# Tuning an antibody against Pseudomonas Cro

The target was the regulatory protein Cro from Pseudomonas.

Target sequence: MERISLSDFVTKIGQARVARALGCKPASIAKALKARRNIEVSVDTDGSCIAQEVRPFPSIAPDDLELQQAKSSSLA

Starting antibody Fv (heavy chain H: and light chain L:, each numbered sequentially; unprefixed residues are Cro's): VH: QVQLVQSGAEVKKPGSSVKVSCKVSGGSIKRTDINWVRQAPGQGLEWMGRINLLLRMPNYAQKFQGRVTITADESTSTAYMELSSLRSEDTAVYYCARRDKKENKYIWGQGTMVTVSS VL: DIQMTQSPSSLSASVGDRVTITCQASQDVRINVNWYQHKPGKAPNLLISDASSLLTGVPSRFSGSGSGTHFTFTISSLQPEDIATYYCQHATFLTGPTFGQGTKLEIK

Modelled complex:
């Protein structure tokens, strides 16, 4: 299986073909790229694909948690 | 049982074209890759290009870009490779191949000898 | 196109020997490298996909490793039936697979 970022895949074969490969609408690909989501595509030799999104964990560091609590207090 | 059956041997003159067929029997070419590989006498394997039938997308090796055209007819389960502007160095056995995911191996055609001579 | 450079071009070894063949890609191909065995009079036979994944029915003495640009194929204990020419191939979907020049393996 070949691994390629979603953006690189779109650059190589075009948004419509990527959407066809993933079984979704071209607009869904455009939205994911605009949102800069970290999506990696595993491509088999027949062009069939599985996509996985990689996100940070934990999503909130201790310093960010303290800032988030401060924001909530000011809104109250 | 999936088999790839290629068209027969051809003798061609320099500057002409050849079109080799590859019929998939016992299965379908839908959603598959059909690859074309050649081997000149005393040489190694050389990938020429493929057609992906999920995406309806051909890709060609840079060496053959502009001389090779790979197509397919899904209704007859047949892929084609056409090589134009033939030269003597194009003398080779031409193979089509596709991957059988169930057996996790490639299924190869029997090969087609193309001889280019004046 | 991605160039695949194989080493050595030929190799002579005894039954039971450990055999190692290397392959260098001209650019990063991650793990997208296949290894083929090609015996005289037969179609090429895929042994290893994705650098290290052994195909169904392939004996466990065959192995592969590597990522990026440097790849290794190993036969842990050479058997007489392993006489063949071996090819590495990058197997990227978009550029198509180019082959190394081959390594001819012979028994002493």
């Amino acid at each position: 299986m070949e691994r390629i970022s979603l953006s690189d895949f779109v650059t190589k074969i075009g948004q419509a073909r990527v959407a066809r490969a993933l079984g979704c609408k071209p607009a869904s690909i455009a939205k994911a790229l605009k949102a800069r989501r970290n999506i990696e595509v595993s491509v088999d030799t027949d062009g069939s694909c599985i996509a996985q999104e990689v996100r940070p964990f934990p999503s909130i560091a201790p310093d960010d948690l303290e800032l988030q609590q401060a924001k909530s207090s000011s809104l109250a | 049982q999936v088999q790839l059956v290629q068209s027969g041997a051809e003798v061609k003159k320099p500057g002409s074209s050849v079109k080799v067929s590859c019929k998939v029997s016992g299965g379908s070419i839908k959603r598959t890759d059909i690859n074309w590989v050649r081997q000149a006498p005393g040489q190694g394997l050389e990938w020429m290009g493929r057609i992906n039938l999920l995406l309806r997308m051909p890709n060609y090796a840079q060496k053959f870009q502009g001389r090779v055209t790979i197509t397919a007819d899904e209704s007859t389960s047949t892929a084609y490779m056409e090589l134009s502007s033939l030269r003597s160095e194009d003398t080779a056995v031409y193979y089509c191949a596709r991957r059988d995911k169930k057996e996790n191996k490639y299924i190869w055609g029997q090969g087609t000898m193309v001889t280019v001579s004046s | 196109d991605i160039q695949m450079t194989q080493s050595p071009s030929s190799l002579s070894a005894s039954v039971g020997d450990r055999v190692t063949i290397t392959c260098q890609a001209s650019q990063d191909v991650r793990i997208n490298v296949n290894w083929y065995q090609h015996k005289p009079g037969k179609a090429p036979n895929l042994l290893i996909s994705d650098a290290s994944s052994l195909l169904t029915g392939v004996p466990s003495r065959f192995s592969g490793s590597g990522s990026g640009t440097h790849f290794t194929f190993t036969i842990s204990s050479l058997q007489p039936e392993d006489i063949a020419t071996y090819y590495c191939q990058h197997a990227t979907f978009l550029t198509g697979p180019t082959f190394g020049q081959g390594t001819k393996l012979e028994i002493k």

All structures and binding outcomes here were computed by a prediction model, and none was measured in the lab.

## Candidate 1

Two CDR-H2 mutations, R to H at position H:56 and M to S at position H:57, were predicted to diminish binding. Originally, H:R56 made a backbone hydrogen bond to R17, and H:M57 rested against I13 and R17. The mutant could not be placed reliably on Cro, and either change could have been responsible. The starting design remained the current lead.

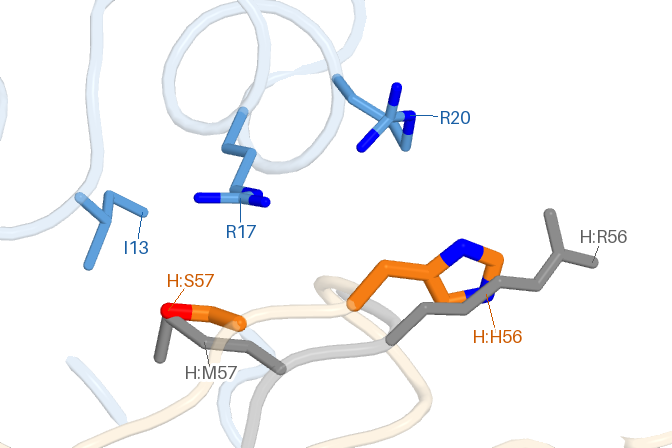
R to H at H:56 and M to S at H:57, with old side chains gray, new ones orange, and Cro's I13, R17 and R20 blue. Dashes in these pictures mark polar contacts in a single prediction; a bond that most other predictions lack is treated as absent in the text.

## Candidate 2

With T to V at position H:32, predicted binding was essentially unchanged. Neither side chain made lasting contact with Cro from this CDR-H1 position, and the mutation was set aside.

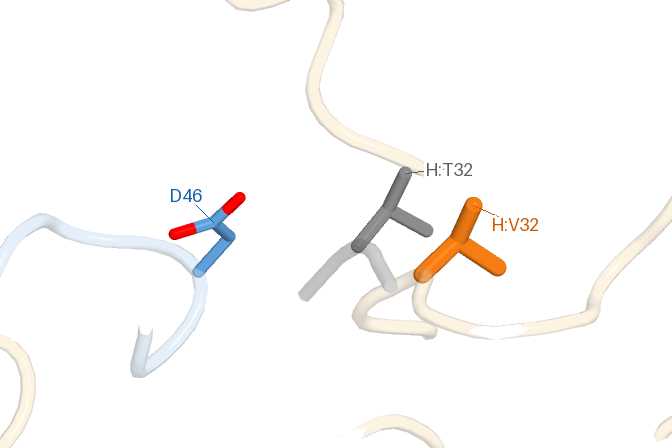
T to V at H:32, shown with Cro's D46.

## Candidate 3

M to E at position H:57, this time alone, gave a poorer predicted binder and was dropped. The methionine's packing against I13 and R17 gave way to an uncertain binding pose. Glutamate might seem a natural partner for R17, but this helical patch probably prefers a nonpolar side chain.

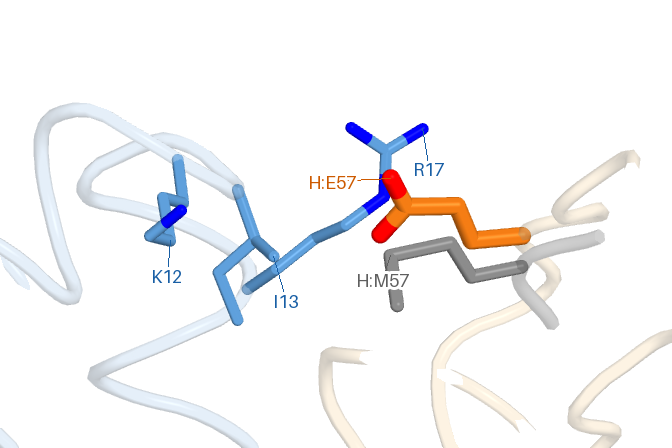
M to E at H:57, with Cro's K12, I13 and R17.

## Candidate 4

L to F at position L:94, in CDR-L3, was predicted to be harmless but no help. The ring kept leucine's contacts with I4, F9 and K12 and added E2 and V43. H:R50 gained a hydrogen bond to the T45 backbone, but L:F93 lost its backbone bond to E2, and H:L54 left S48. Gains and losses may have cancelled, and leucine stayed.

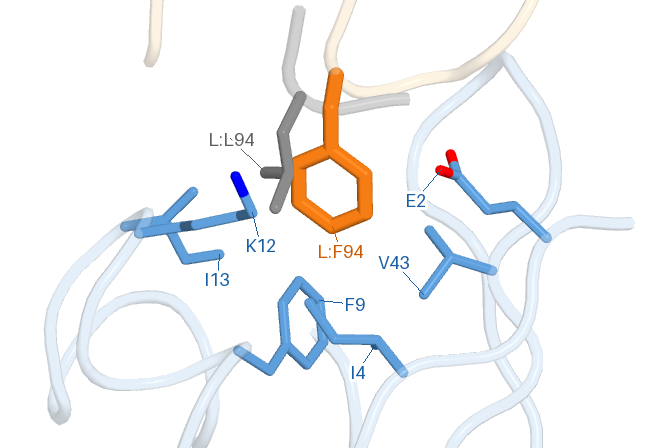
L to F at L:94, among Cro's E2, I4, F9, K12 and V43.

## Candidate 5

D to L at position L:50 left predicted binding about where it was. This CDR-L2 position had no stable contact with Cro in either form. Elsewhere, H:K101 lost its hydrogen bond to S48, apparently at little cost. The current lead stood.

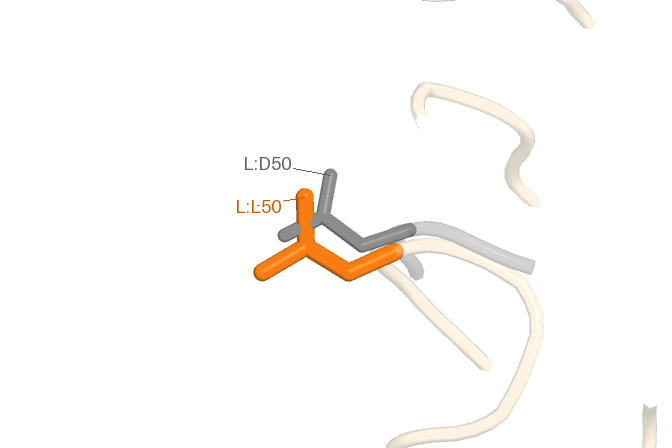
D to L at L:50, with the old binder overlaid on the new pose and no Cro residue near enough to draw.

## Candidate 6

R to N at position H:31, paired with L to F at position H:54, was predicted to boost binding, and both were carried forward. H:N31 only grazed R20, where the arginine had made no lasting contact. H:F54 kept the backbone hydrogen bond to R20 and shifted the packing from G47 and S48 to R20, A21 and G47. H:R99 also gained a salt bridge with D44, while L:T92 stopped packing against E2.

A flat ring can lie well along an arginine, and removing a positive charge near R20 could also help, so the credit could not be divided.

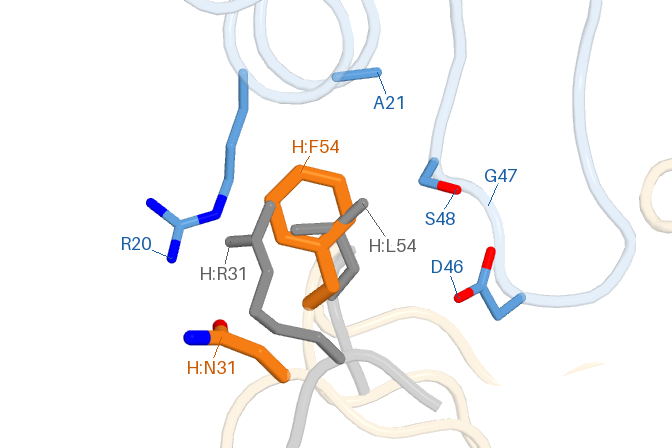
R to N at H:31 and L to F at H:54, with Cro's R20, A21, G47 and S48.

## Candidate 7

L to P at position H:55 was expected to reduce affinity sharply and was discarded. The leucine had lain against R20 and A21, with a backbone hydrogen bond to R17, whereas the mutant had no dependable pose. Proline restricts the backbone and lacks an amide hydrogen, so it may have disrupted the way CDR-H2 met the helix.

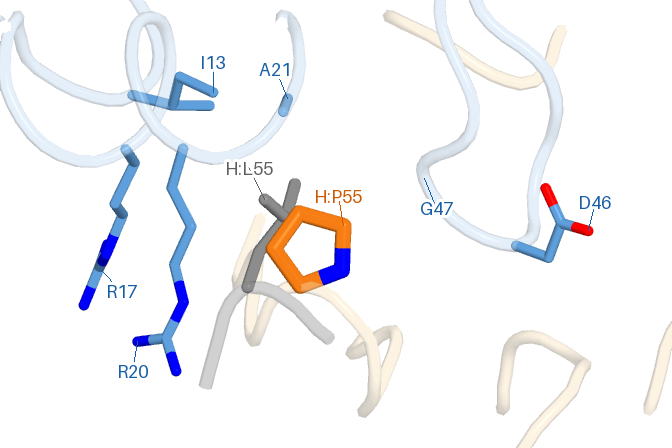
L to P at H:55, with Cro's R17, R20 and A21.

## Candidate 8

Predicted binding improved with T to S at position L:92, which joined the current lead. Both residues hydrogen-bonded to E2 from CDR-L3, so the contacts did not explain the gain. Perhaps the hydroxyl sat more comfortably without threonine's methyl group.

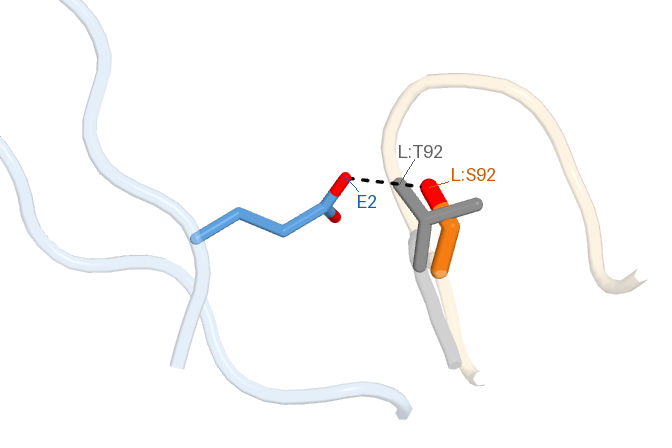
T to S at L:92, beside Cro's E2.

## Candidate 9

L to M at position H:55 was predicted to be harmful. Methionine kept A21 and reached I13 and G47, but no longer packed against R20, and its backbone hydrogen bond moved from R17 to R20. L:L94 also picked up V43. Leucine's compact, branched shape may have seated the loop better, and it was retained.

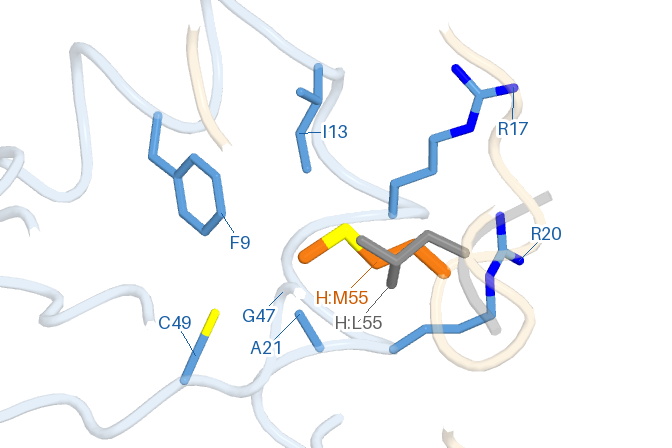
L to M at H:55, with Cro's I13, R17, R20, A21 and G47.

## Candidate 10

L to Y at position L:94 produced a poorer predicted binder and was not kept. Tyrosine still touched E2 and K12, but gave up I4, F9 and the backbone hydrogen bond to E2. The bond from L:S92 to E2 also vanished, while L:F93 traded D46 for F9 and I13. Since phenylalanine had been tolerated, the hydroxyl was probably what fitted this nonpolar patch badly.

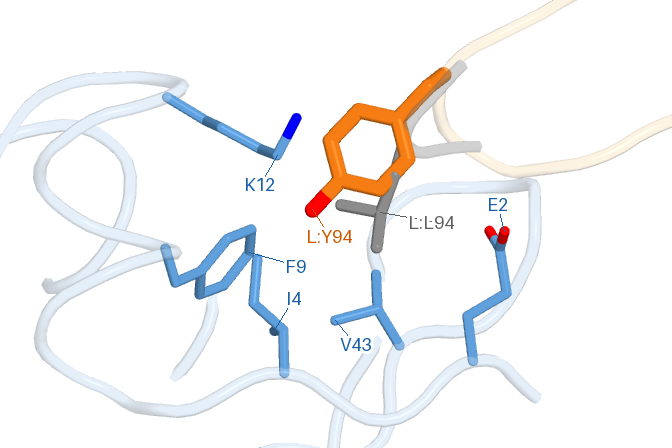
L to Y at L:94, with Cro's E2, I4, F9 and K12.

## Candidate 11

Combining N to R at position L:32 with S to T at position L:92 reduced predicted binding, so neither was adopted. In CDR-L1, arginine preserved asparagine's hydrogen bond to the M1 backbone and added packing there. Threonine touched E2 without serine's hydrogen bond, and H:L55 lost its packing against R20. Undoing candidate 8 plausibly contributed, leaving the arginine's own effect unclear.

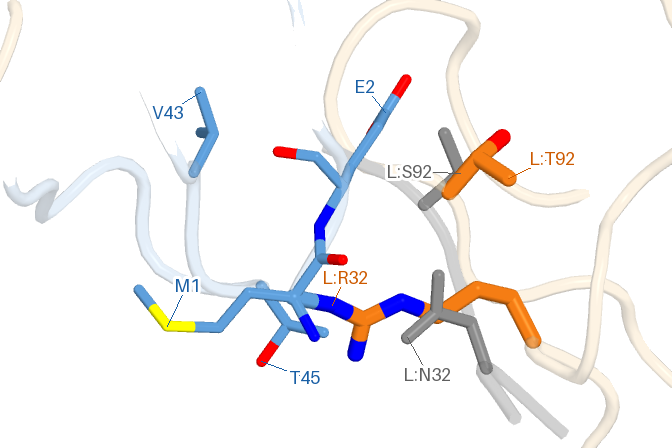
N to R at L:32 and S to T at L:92, with Cro's M1 and E2.

## Candidate 12

T to V at position H:32, together with D to V at position H:33, was expected to enhance affinity, and the pair entered the current lead. H:V32 still made no stable contact. H:D33 had only brushed T45 and D46, whereas H:V33 packed against D46. L:F93 gained F9, and H:K101 lost its bond to S48.

The H:32 mutation had been neutral alone in the starting design, which pointed to H:33 as the likelier cause. Valine there may have relieved repulsion between two aspartates.

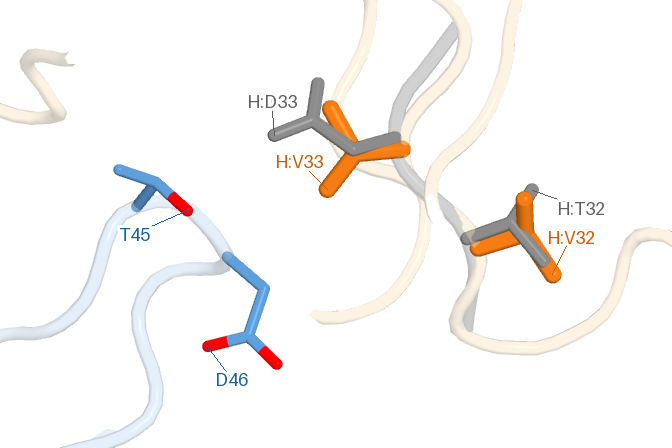
T to V at H:32 and D to V at H:33, with Cro's T45 and D46.

## Candidate 13

R to L at position H:56 was predicted to diminish binding greatly, and arginine stayed. Leucine preserved the backbone hydrogen bond to R17 and removed a positive charge close to R20, which would ordinarily be welcome. The contacts offered no explanation for the drop.

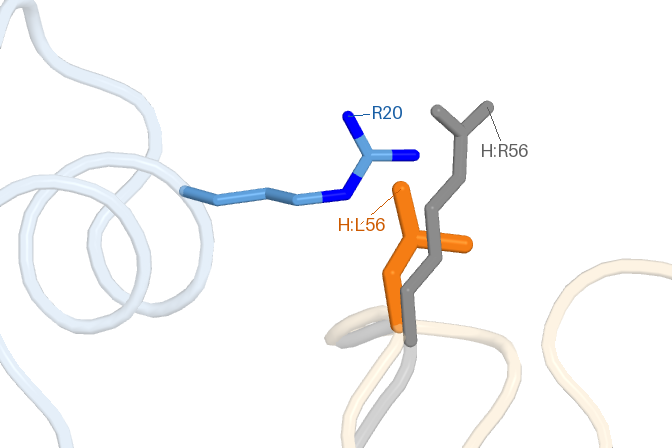
R to L at H:56, near Cro's R20.

## Candidate 14

L to F at position L:94, retried on the current lead, again left predicted binding roughly unchanged. Both side chains packed against E2, I4, F9, K12 and V43. Phenylalanine lacked leucine's backbone hydrogen bonds to E2 and K12, and L:N32 lost its bond to M1. The preserved packing may have mattered more than those bonds. Leucine was kept.

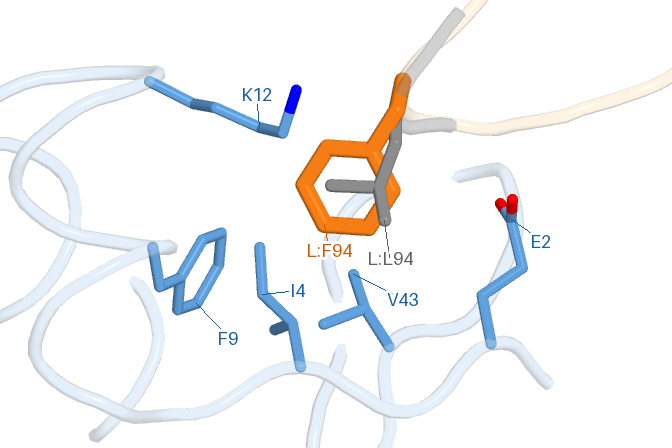
L to F at L:94, surrounded by Cro's E2, I4, F9, K12 and V43.

## Candidate 15

K to L at position H:105 made no real difference to predicted binding and was left out. Although it lay in CDR-H3, this position did not engage Cro consistently with either residue.

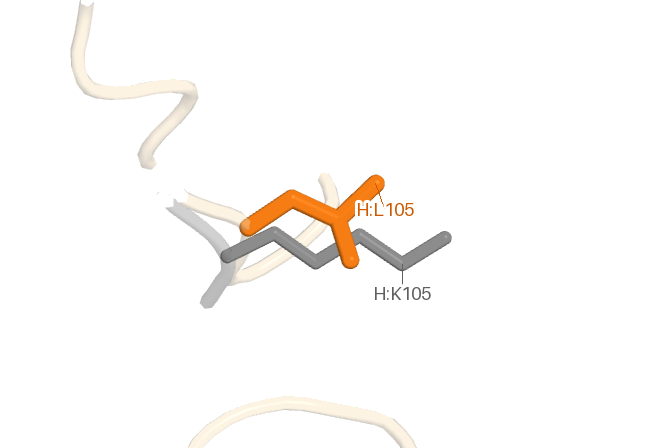
K to L at H:105, with no Cro residue close enough to be shown.

## Candidate 16

K to N at position H:101, along with N to S at position L:32, was predicted to be harmful. In CDR-H3, the lysine's salt bridges with D44 and D46 gave way to a hydrogen bond with D46, while L:S32 lost asparagine's bond to the M1 backbone. Either loss could have mattered, and both mutations were dropped.

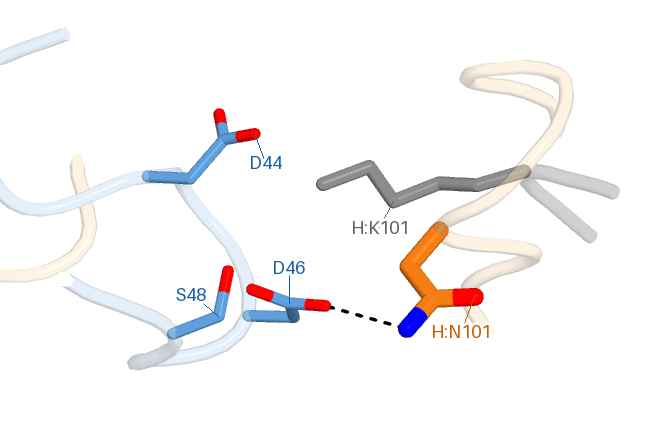
K to N at H:101, with Cro's D44, D46 and S48.

## Candidate 17

P to T at position H:58 gave a better predicted binder, which became the current lead. Neither residue contacted Cro consistently, but H:L55 gained packing against G47 and H:K101 recovered its hydrogen bond to S48. The effect was probably indirect, with the loss of proline letting CDR-H2 settle differently.

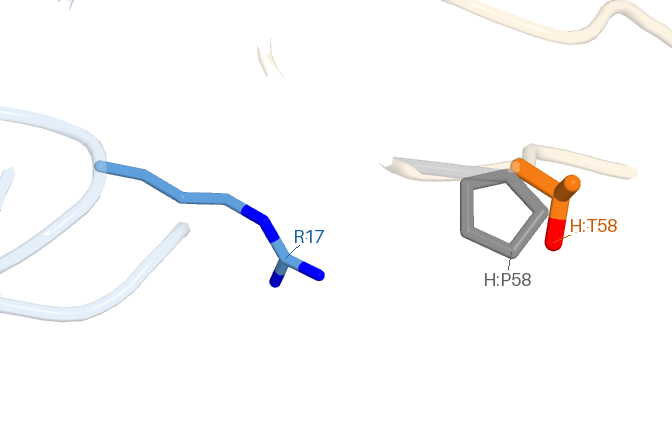
P to T at H:58, shown with Cro's R17.

## Candidate 18

With F to S at position H:54 and S to R at position L:92, predicted binding was greatly reduced, and neither was kept. The pair removed the ring covering R20, A21 and G47, and put a long, charged side chain where a small hydroxyl had bonded to E2. No trustworthy pose emerged, and the two effects could not be separated.

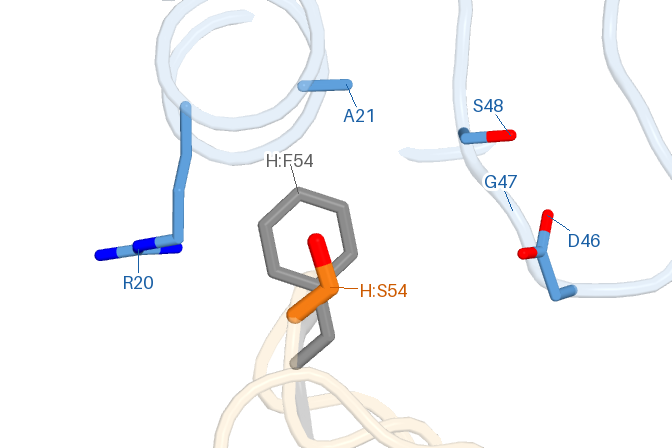
F to S at H:54, with Cro's R20, A21 and G47.

## What Cro wants from a binder

The best design overall was candidate 17, a far better predicted binder than the start, with a confidently modelled interface. Its mutations had left it with H:N31, H:V32, H:V33, H:F54, H:T58 and L:S92.

Final sequence: VH: QVQLVQSGAEVKKPGSSVKVSCKVSGGSIKNVVINWVRQAPGQGLEWMGRINLFLRMTNYAQKFQGRVTITADESTSTAYMELSSLRSEDTAVYYCARRDKKENKYIWGQGTMVTVSS VL: DIQMTQSPSSLSASVGDRVTITCQASQDVRINVNWYQHKPGKAPNLLISDASSLLTGVPSRFSGSGSGTHFTFTISSLQPEDIATYYCQHASFLTGPTFGQGTKLEIK

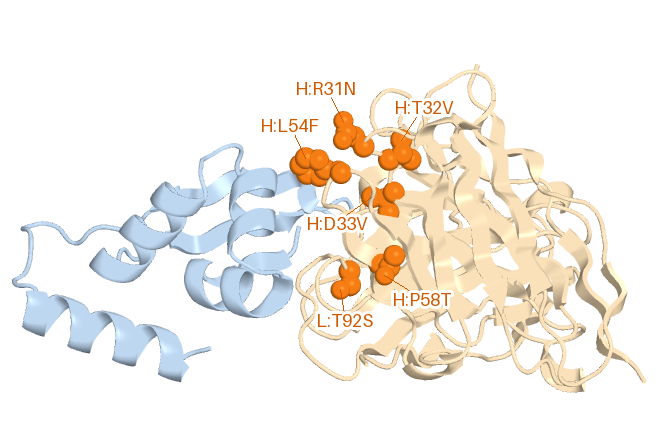
The final complex, with Cro pale blue, the antibody pale orange, and side chains that differ from the start as orange spheres.

Along the helical surface of I13, R17, R20 and A21, the predictions favored nonpolar side chains at H:F54, H:L55 and H:M57, supported by backbone hydrogen bonds from CDR-H2. They also favored keeping H:R56, despite its like-charged neighbor R20, and threonine over proline at H:58.

Around D44 and D46, the favored designs had a positive H:K101, an uncharged H:V33, and H:N52 bonded to the D46 backbone. On the light chain, they had a small hydroxyl at L:92 for E2, L:N32 bonded to M1, and leucine at L:94 against I4 and F9, where phenylalanine did about as well. L:F93 spanned F9, I13, V43 and the T45 to G47 stretch, though it was never varied.

The predictions argued against proline or methionine at H:55, leucine at H:56, glutamate at H:57 and tyrosine at L:94. Nonpolar swaps away from the interface, at L:50 and H:105, offered no predicted benefit.